# Reading an Antibody Interface on a Geobacteraceae DUF5640 Protein, One Substitution at a Time

The target was a DUF5640 domain-containing protein from Geobacteraceae, and the chain shown here may be only one domain of it. DUF stands for "domain of unknown function", so chemistry had to be the guide.

Target sequence: MKKLIWLLLTCLTIATGCSKPESQIYGTWKAEGFDFVAEFVNDHTGISTNNMGKTPFTWMVLDDGRIKIIDPFKKEIYLKFHGDALKIDGSNLTLIKIK

The binder was an antibody Fv, a heavy chain paired with a light chain. Residues were numbered sequentially along each chain as shown, not by an antibody numbering scheme.

Starting heavy and light chains: VH: QVHLQQSGAELLRPGTSVKMSCKASGYTITDDPIGWTKQRPGHGLEWIGDIFPYNGKINYNEKFKGKATLTADKSSSTAYMQFSSLTSEDSAIYYCARIEQLWGIILGYGYWGQGTSVTVSS VL: DIILTQDELSNPVTSGESVSISCRSSKSLVQDGVQNFLNWFLQRPGQSPQLLIYLASDRFSGVSDRFSGSGSGTDFTLEISRVKAEDVGVYYCQQYLNYPYTFGGGTKLEIK

Predicted structure:
């Protein structure tokens, strides 16, 4: 009984470490080689910026660990961690965190 | 299938204006910017400008600023270019093209319309 | 403005052979040491331009693997392997790094 309660309390107190993929996403990311930045906000909103303006998006972490981007444009956008970088699925495009 | 259908050939007098159209089908016109290009025989290709129908942002080649006016109508899925104060140097084929983008990352000028021939009589 | 220079083809092109088409830029087209903002187009006689290659080396959807782009900075090459009659036309490079976007003068491909 004490061991089980202690294990449950320990897991709950460090549960934030189990969700580290989301905390790694927050901030500003630049696409390497492009005039493009994306800001990820902890409320699952975001703003992308390029030479044609600013565009809102939302995002969610999928069960497989990919990040789905939902912007106003009708194209499927999935990101995957590759080390500390994000890669856009089906492309050679890489984002690096800058802030 | 992505398709850009341009308006028909125009024969015009100097000093008048022309408005040509570029109707998009097979995608939503607000999903990608549209660029406009001029081609004169023996002169190659000249970039005129881009419009993003999503937000109405326009980038002009300075050479065509005040000459060309880019617009778009979301409800008809149509982009437009108007030329004013026509001269013989405006006689050309004018193309619209979809600027391929993903999440705002510009990839290239993918799908082109068939062109609109403009002839300005001397 | 960024000037793109394309050379004329100096040698006859025989169907089934390979050809290289060059494009030289007056300024570097690379951003962040990674991406080169260069398109390659083919304009067949009486047709509109069609995109072959974007970002200097990426093949556009539906384009034959006989076309490949290479180069970085100021020097770019379009390679066409096993040249066919349908490849006849004018090849243009275009930079889209800096406004105003500009095109090369074109390289005409004819088959002997």
């Amino acid at each position: 009984m004490k061991k089980l309660i202690w294990l449950l309390l320990t897991c709950l107190t460090i549960a934030t470490g189990c969700s580290k993929p989301e905390s790694q996403i927050y901030g500003t990311w630049k696409a390497e080689g492009f005039d493009f930045v994306a800001e990820f906000v902890n409320d699952h909103t975001g703003i992308s910026t390029n030479n044609m303006g600013k565009t809102p998006f939302t995002w969610m972490v999928l069960d497989d660990g990919r990040i789905k981007i939902i912007d106003p444009f009708k194209k499927e956008i999935y990101l995957k961690f590759h080390g500390d970088a994000l890669k856009i699925d089906g492309s050679n495009l890489t984002l690096i965190k800058i802030k | 299938q992505v398709h850009l259908q341009q308006s028909g050939a125009e024969l015009l007098r100097p000093g008048t204006s022309v408005k040509m159209s570029c109707k998009a089908s097979g995608y939503t016109i607000t999903d990608d910017p549209i660029g406009w290009t001029k081609q004169r025989p023996g002169h190659g290709l000249e970039w005129i400008g881009d419009i993003f129908p999503y937000n109405g942002k326009i980038n002009y080649n300075e050479k065509f600023k005040g000459k060309a006016t880019l617009t778009a109508d979301k409800s008809s899925s149509t982009a437009y270019m108007q030329f004013s104060s026509l001269t013989s140097e405006d006689s050309a084929i004018y193309y619209c093209a979809r600027i391929e983008q993903l999440w705002g990352i510009i990839l290239g000028y993918g799908y082109w319309g068939q062109g609109t021939s403009v002839t300005v009589s001397s | 403005d960024i000037i793109l220079t394309q050379d004329e083809l100096s040698n006859p092109v025989t169907s089934g052979e390979s050809v290289s088409i060059s494009c030289r830029s007056s300024k570097s087209l690379v951003q962040d040491g990674v991406q080169n903002f260069l398109n390659w187009f083919l304009q067949r006689p009486g047709q509109s331009p069609q995109l072959l290659i974007y970002l200097a080396s990426d093949r556009f959807s539906g384009v034959s693997d006989r076309f490949s782009g290479s180069g970085s900075g100021t020097d770019f090459t379009l390679e066409i392997s096993r040249v066919k009659a349908e490849d006849v036309g004018v090849y243009y490079c275009q930079q889209y790094l800096n406004y105003p976007y500009t095109f090369g003068g074109g390289t005409k491909l004819e088959i002997k």

Both the structures and the binding outcomes described here were computed by a model that scores predicted interfaces; nothing was measured.

The site on the target had two characters. Its centre was a greasy sheet surface that included F36, A38, F40, F57, I69, I77 and L79. Around it ran more polar edges: one stretch from K30 to F34, a loop from N50 to G53, and another from D71 to K75. In the starting model, heavy W103 sat in the middle of the greasy patch, with heavy L102 and I105 on either side of it in the third heavy loop. The second heavy loop covered target M52 and F73, while the first light loop covered target G33 and F34.

Each variant below was compared with the parent sequence, meaning the best design up to that point.

## 1. Light F37H

The first variant replaced a phenylalanine in the first light loop. Light F37 had rested against target G33 and F34, using only its greasy ring. A change was made to the binder, light F37H, and the predicted outcome for binding was an improvement. The new histidine still lay against F34, and its side chain also hydrogen-bonded to the backbone of G33. Nearby, light Q31 exchanged a hydrogen bond to the F34 backbone for one to target D35, and light V34 came to rest on target E32. A likely reason is that histidine is both aromatic and polar, so it could keep the ring contact and add a hydrogen bond. Light F37H was carried forward into the parent sequence.

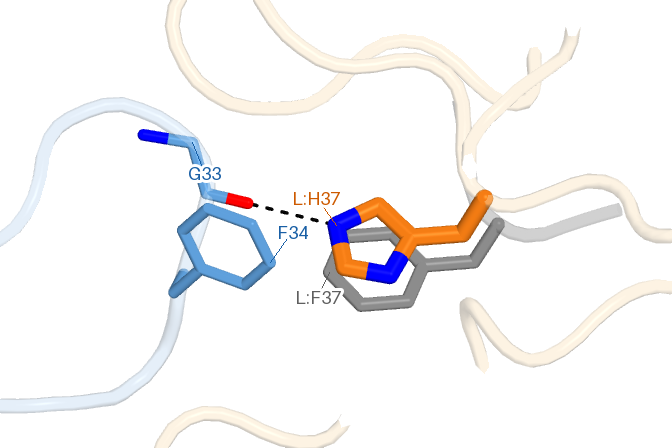
Close-up of light F37H, with the old side chain in gray, the new one in orange and target residues G33 and F34 in blue. Throughout, dashed lines are the polar contacts of just the one model drawn; the text follows the consensus of the predictions, so the two can differ.

## 2. Heavy I106L

Next came the third heavy loop. Heavy I106 had made only glancing contact with target F34, N50 and N51. Heavy I106L, within the binding region of the binder, was predicted to favor binding to the target. The leucine's own contacts stayed light, now with F34, N50 and M52. The larger changes were in its neighbours: heavy L102 moved off target K75 and I77 and onto I88 and L93, heavy L107 gained contact with F34, and heavy W103 let go of D71. Leucine and isoleucine are equally greasy and differ only in where they branch, so the benefit probably came through the shape of the loop rather than through new contacts at 106. The parent sequence now held light F37H and heavy I106L.

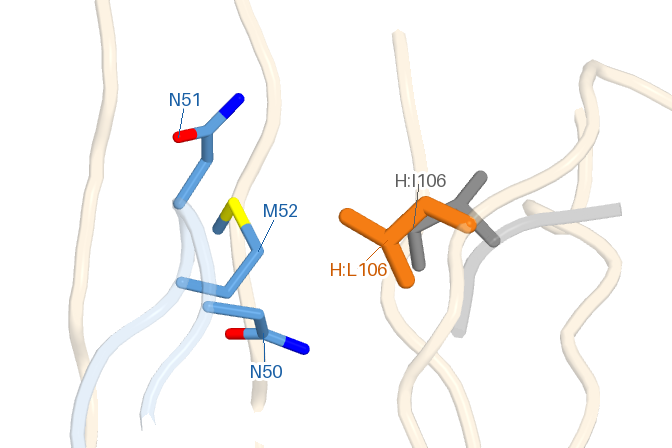
Close-up of heavy I106L, with target residues N50, N51 and M52.

## 3. Heavy D31N

In the first heavy loop, heavy D31 rested against target F73. Introduced into the parent sequence, heavy D31N was predicted to produce no net change in binding to the target. The asparagine touched F73 just as the aspartate had. The two side chains are nearly the same size, and the negative charge was making no modelled salt bridge, so removing it probably cost little. The parent sequence stayed as it was.

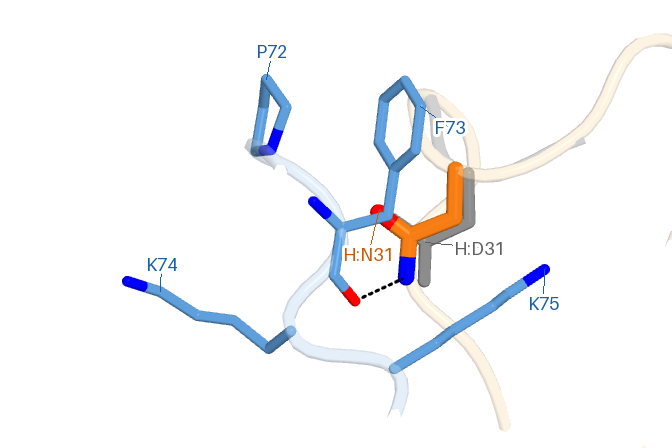
Close-up of heavy D31N, with target residues P72, F73, K74 and K75.

## 4. Light D32S

Light D32 looked like a busy residue. It formed a salt bridge with target K30, and its side chain hydrogen-bonded to the backbone of G33 while also lying against that glycine. The model suggested that light D32S left affinity for the target where it was. The shorter, uncharged serine kept only a faint contact with G33, and heavy W103 picked up target L95. The salt bridge was lost at no visible cost, which suggests that it added little on balance. The parent sequence was kept.

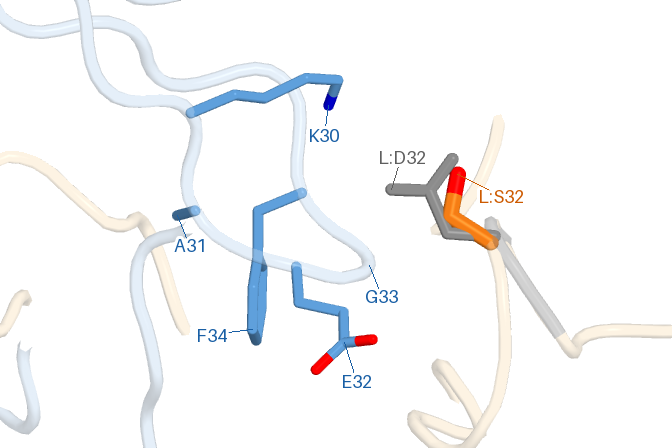
Close-up of light D32S, with target residues K30, A31, E32, G33 and F34.

## 5. Heavy I51F

Heavy I51, in the second heavy loop, only brushed target M52. The heavy I51F variant was thought to leave this binder just as able to bind the target, by the model's estimate. The phenylalanine also only brushed M52, and heavy L107 lost its contact with F34. The bulkier ring apparently found no new target surface to cover. This substitution was not carried forward.

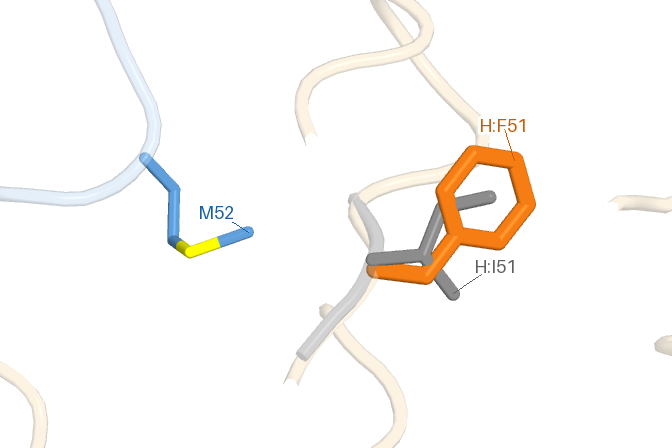
Close-up of heavy I51F, with target residue M52.

## 6. Light D32E

The talk now returns to light D32, with its salt bridge to target K30 and its contacts with G33. A change was made to the binder, light D32E, and the predicted outcome for binding was no change. Glutamate kept the salt bridge, the hydrogen bond to the G33 backbone and the contact with G33 itself; heavy L107 again came away from F34. The same charge on a slightly longer arm seems to have done the same job. The parent sequence still carried aspartate here.

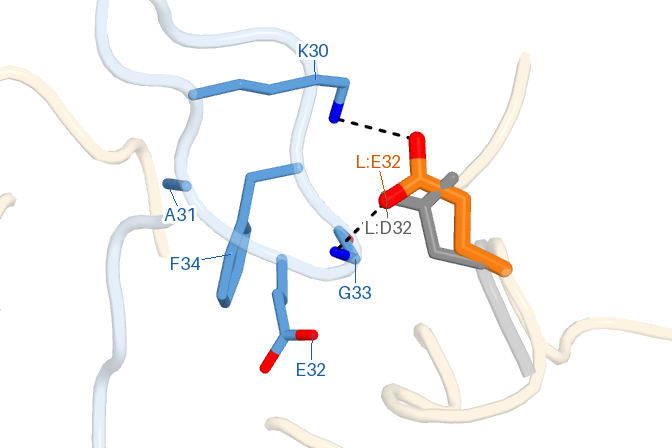
Close-up of light D32E, with target residues K30, A31, E32, G33 and F34.

## 7. Heavy I51L

A second substitution was tried at heavy 51, where the isoleucine only skimmed target M52. Heavy I51L, within the binding region of the binder, was predicted to have a neutral influence on binding to the target. The leucine skimmed M52 in the same way, and no other contact shifted. With so little target contact at this position, the shape of a greasy side chain probably matters little. The parent sequence was unchanged.

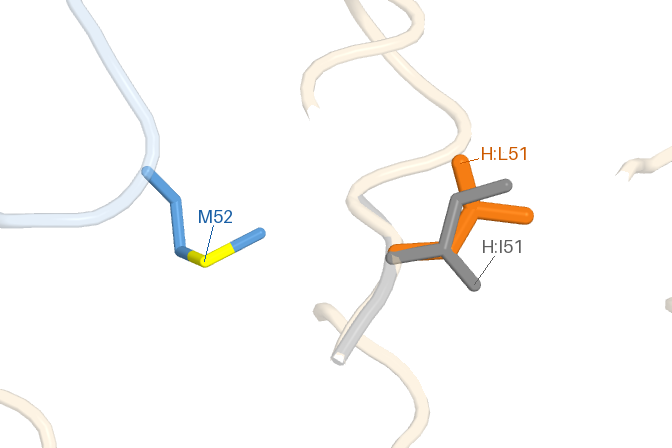
Close-up of heavy I51L, with target residue M52.

## 8. Heavy D32S

Heavy D32, in the first heavy loop, had formed a salt bridge with target K75 in the starting model. In the current parent sequence, only a slight contact with that lysine remained. Introduced into that parent, heavy D32S was predicted to produce no net change in binding to the target. The serine made no lasting contact with the target at all. The aspartate was already doing little, so there was probably little to lose. The aspartate stayed.

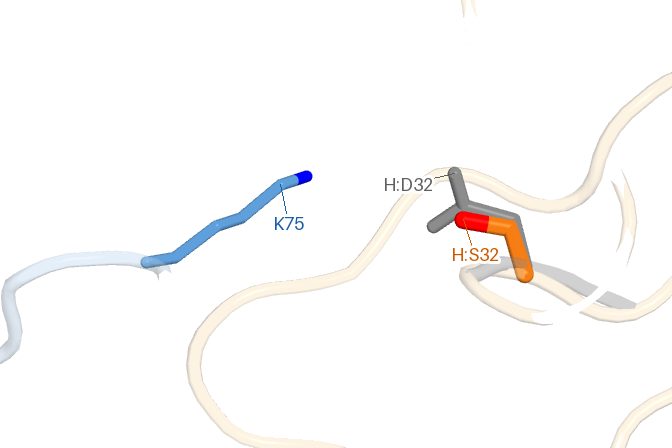
Close-up of heavy D32S, with target residue K75.

## 9. Heavy N55Q

Heavy N55 sat in the second heavy loop, where its side chain hydrogen-bonded to the backbone of target M52. The model suggested that heavy N55Q left affinity for the target lower than before. The glutamine lay against M52 but lost the hydrogen bond. Heavy P33 and D50 came away from M52, and heavy F52 came away from F73. Two gains, a hydrogen bond from heavy K57 to the backbone of N51 and a contact between heavy W103 and L95, evidently did not make up the difference. Glutamine has the same amide on a longer arm, and the extra length may have spoiled a close fit. The parent sequence kept asparagine.

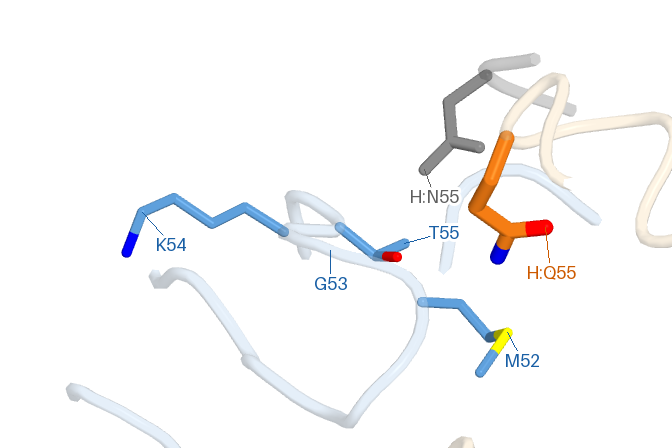
Close-up of heavy N55Q, with target residues M52, G53, K54 and T55.

## 10. Heavy F52D

Heavy F52 rested its ring against target M52 and F73. The heavy F52D variant was thought to leave this binder just as able to bind the target, again as a prediction. The aspartate kept contact with M52 but lost F73. Swapping a large greasy ring for a small charged group would normally be expected to hurt, and the contacts do not explain why it did not here. The phenylalanine remained in the parent sequence.

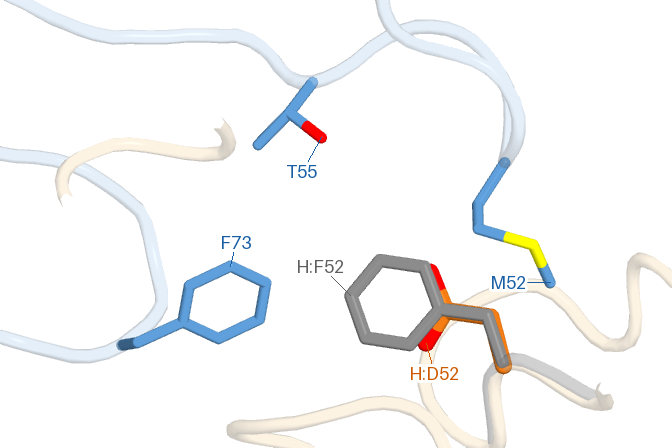
Close-up of heavy F52D, with target residues M52, T55 and F73.

## 11. Light D32G

Light D32, still bonded to target K30 and G33, was next stripped of its side chain. A change was made to the binder, light D32G, and the predicted outcome for binding was no change. The salt bridge went, light Q31 lost its contacts with G33 and F34, and heavy L107 left F34. In return, the backbone of the new glycine hydrogen-bonded to the backbone of target G33. That bond may have offset part of the loss, and it needs no side chain. The parent sequence was kept.

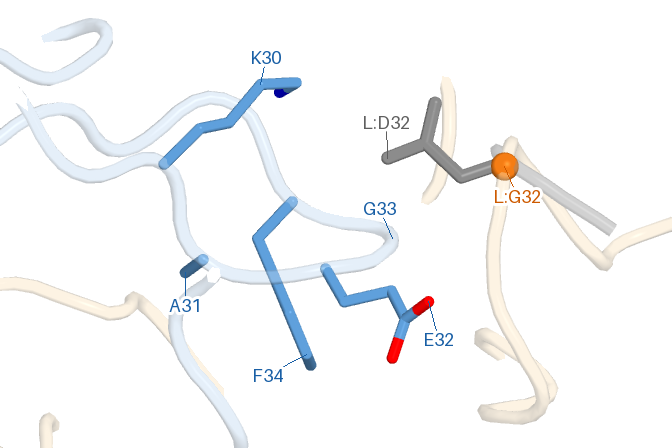
Close-up of light D32G, with target residues K30, A31, E32, G33 and F34.

## 12. Heavy Y54F

Heavy Y54 lay against target P72 and F73. Heavy Y54F, within the binding region of the binder, was predicted to have a neutral influence on binding to the target. The phenylalanine held both contacts and added P56, while heavy L107 lost F34. The tyrosine hydroxyl had made no modelled hydrogen bond to the target, so the ring was probably the part that counted. Tyrosine stayed in the parent sequence.

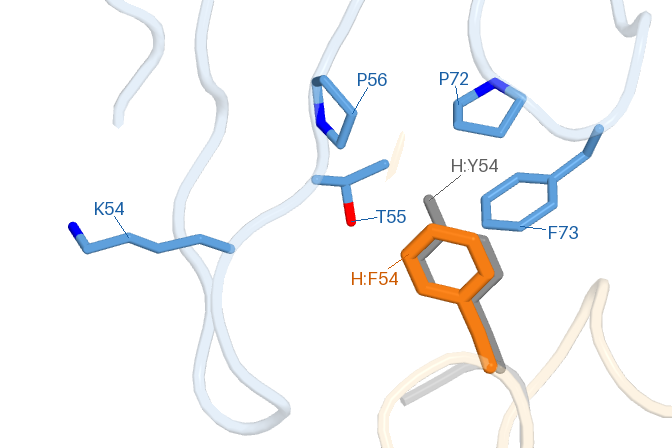
Close-up of heavy Y54F, with target residues K54, T55, P56, P72 and F73.

## 13. Heavy T30R

Heavy T30 sat at the rim, just reaching target F73. Introduced into the parent sequence, heavy T30R was predicted to produce no net change in binding to the target. The arginine side chain did form a hydrogen bond to the backbone of P72. A long, flexible, charged side chain can pay for such a bond by giving up freedom and water, which may be why no benefit appeared. The substitution was not carried forward.

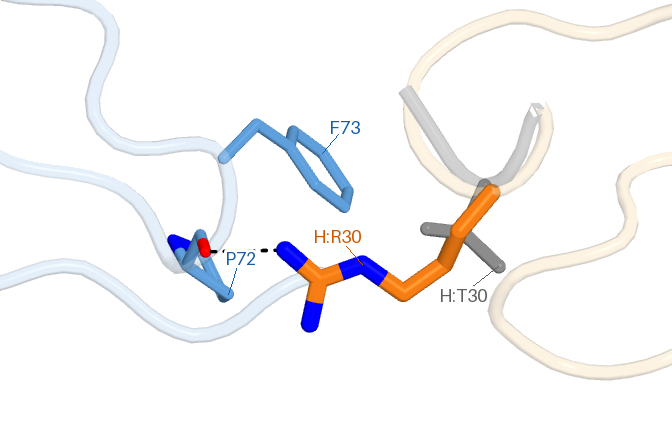
Close-up of heavy T30R, with target residues P72 and F73.

## 14. Heavy I105V

Heavy I105, beside the central tryptophan, touched target A31, F34, F36 and L93. The model suggested that heavy I105V left affinity for the target where it was. The valine kept F34, F36 and L93 but lost A31, and heavy L107 lost F34. Valine is one carbon smaller but just as greasy, and most of the contact seems to have survived the trim. The isoleucine was retained.

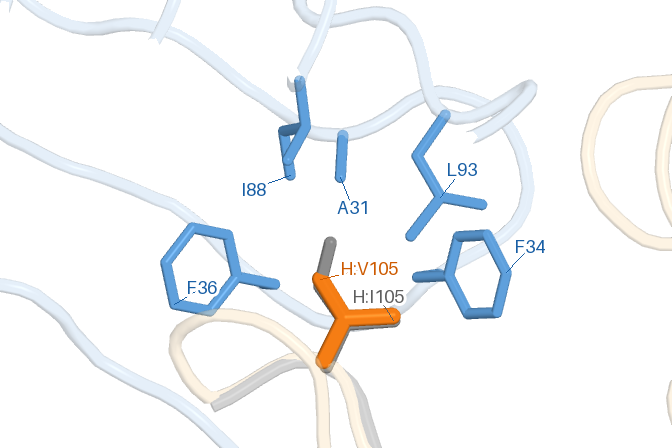
Close-up of heavy I105V, with target residues A31, F34, F36, I88 and L93.

## 15. Heavy L102E

Heavy L102, on the other side of the tryptophan, rested on target I88 and L93. The heavy L102E variant was thought to leave this binder just as able to bind the target, according to the prediction. The glutamate still touched L93, and heavy W103 took over the contact with I88. That handover may have covered for the lost greasy side chain. Leucine remained in the parent sequence.

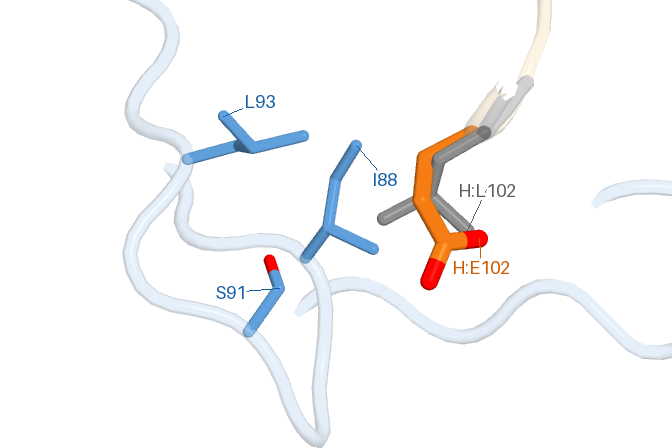
Close-up of heavy L102E, with target residues I88, S91 and L93.

## 16. Light Y101G

Light Y101, in the third light loop, made only marginal contact with target N51. A change was made to the binder, light Y101G, and the predicted outcome for binding was a decline. The glycine had no lasting contact with the target, though heavy W103 gained L95. So slight a contact does not explain the result; the large aromatic side chain may have been supporting the binder itself. The parent sequence kept its tyrosine.

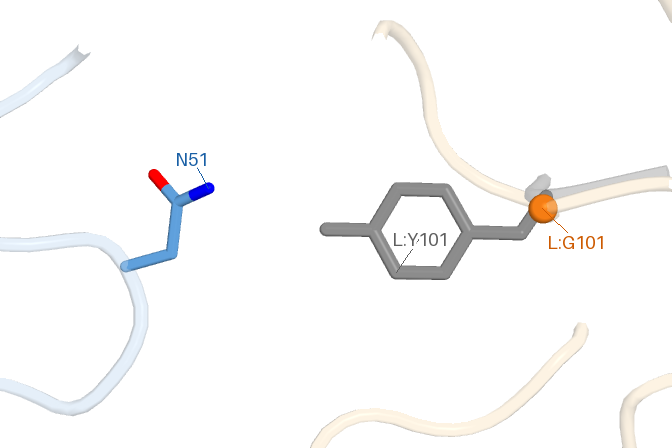
Close-up of light Y101G, with target residue N51.

## The design that came through

The best design was the starting antibody with two substitutions, light F37H and heavy I106L. It was predicted to bind far better than the start, and its modelled interface was a confident one.

Final heavy and light chains: VH: QVHLQQSGAELLRPGTSVKMSCKASGYTITDDPIGWTKQRPGHGLEWIGDIFPYNGKINYNEKFKGKATLTADKSSSTAYMQFSSLTSEDSAIYYCARIEQLWGILLGYGYWGQGTSVTVSS VL: DIILTQDELSNPVTSGESVSISCRSSKSLVQDGVQNHLNWFLQRPGQSPQLLIYLASDRFSGVSDRFSGSGSGTDFTLEISRVKAEDVGVYYCQQYLNYPYTFGGGTKLEIK

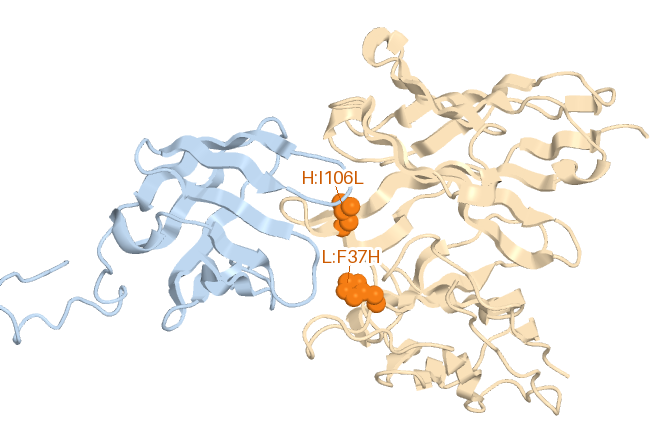
The whole final complex, with the target in pale blue, the binder in pale orange and the side chains that differ from the start shown as orange spheres.

## What this target wants from a binder

The predictions favor a greasy third heavy loop over the central patch. Heavy W103 filled that patch throughout, but it was never varied, so its importance is inferred from its contacts. Beside it, position 105 accepted isoleucine or valine, so a branched greasy side chain is a sensible choice. Position 102 accepted leucine or glutamate and looks less strict. At 106, leucine was preferred to isoleucine, probably through the loop's shape. Contact between heavy L107 and target F34 came and went without a predicted penalty, so it is a poor guide on its own.

Facing target G33 and F34, the predictions favor histidine over phenylalanine at light 37: an aromatic ring that can also hydrogen-bond. Light 32 tolerated aspartate, glutamate, serine and glycine, so a salt bridge to K30 appears optional.

Over target M52, heavy 55 favors the short amide of asparagine, and lengthening it to glutamine is best avoided. Heavy 54 worked with either tyrosine or phenylalanine, which points to an aromatic ring, though nothing else was tried. Heavy 30, 31, 32, 51 and 52 tolerated every substitution tested, which makes them reasonable places to adjust other properties.

Finally, the predictions advise against cutting light Y101 back to glycine, even though it hardly meets the target. Across these variants, added or lost polar contacts at the rim often changed little, so a new hydrogen bond or salt bridge should not be counted as a gain by itself.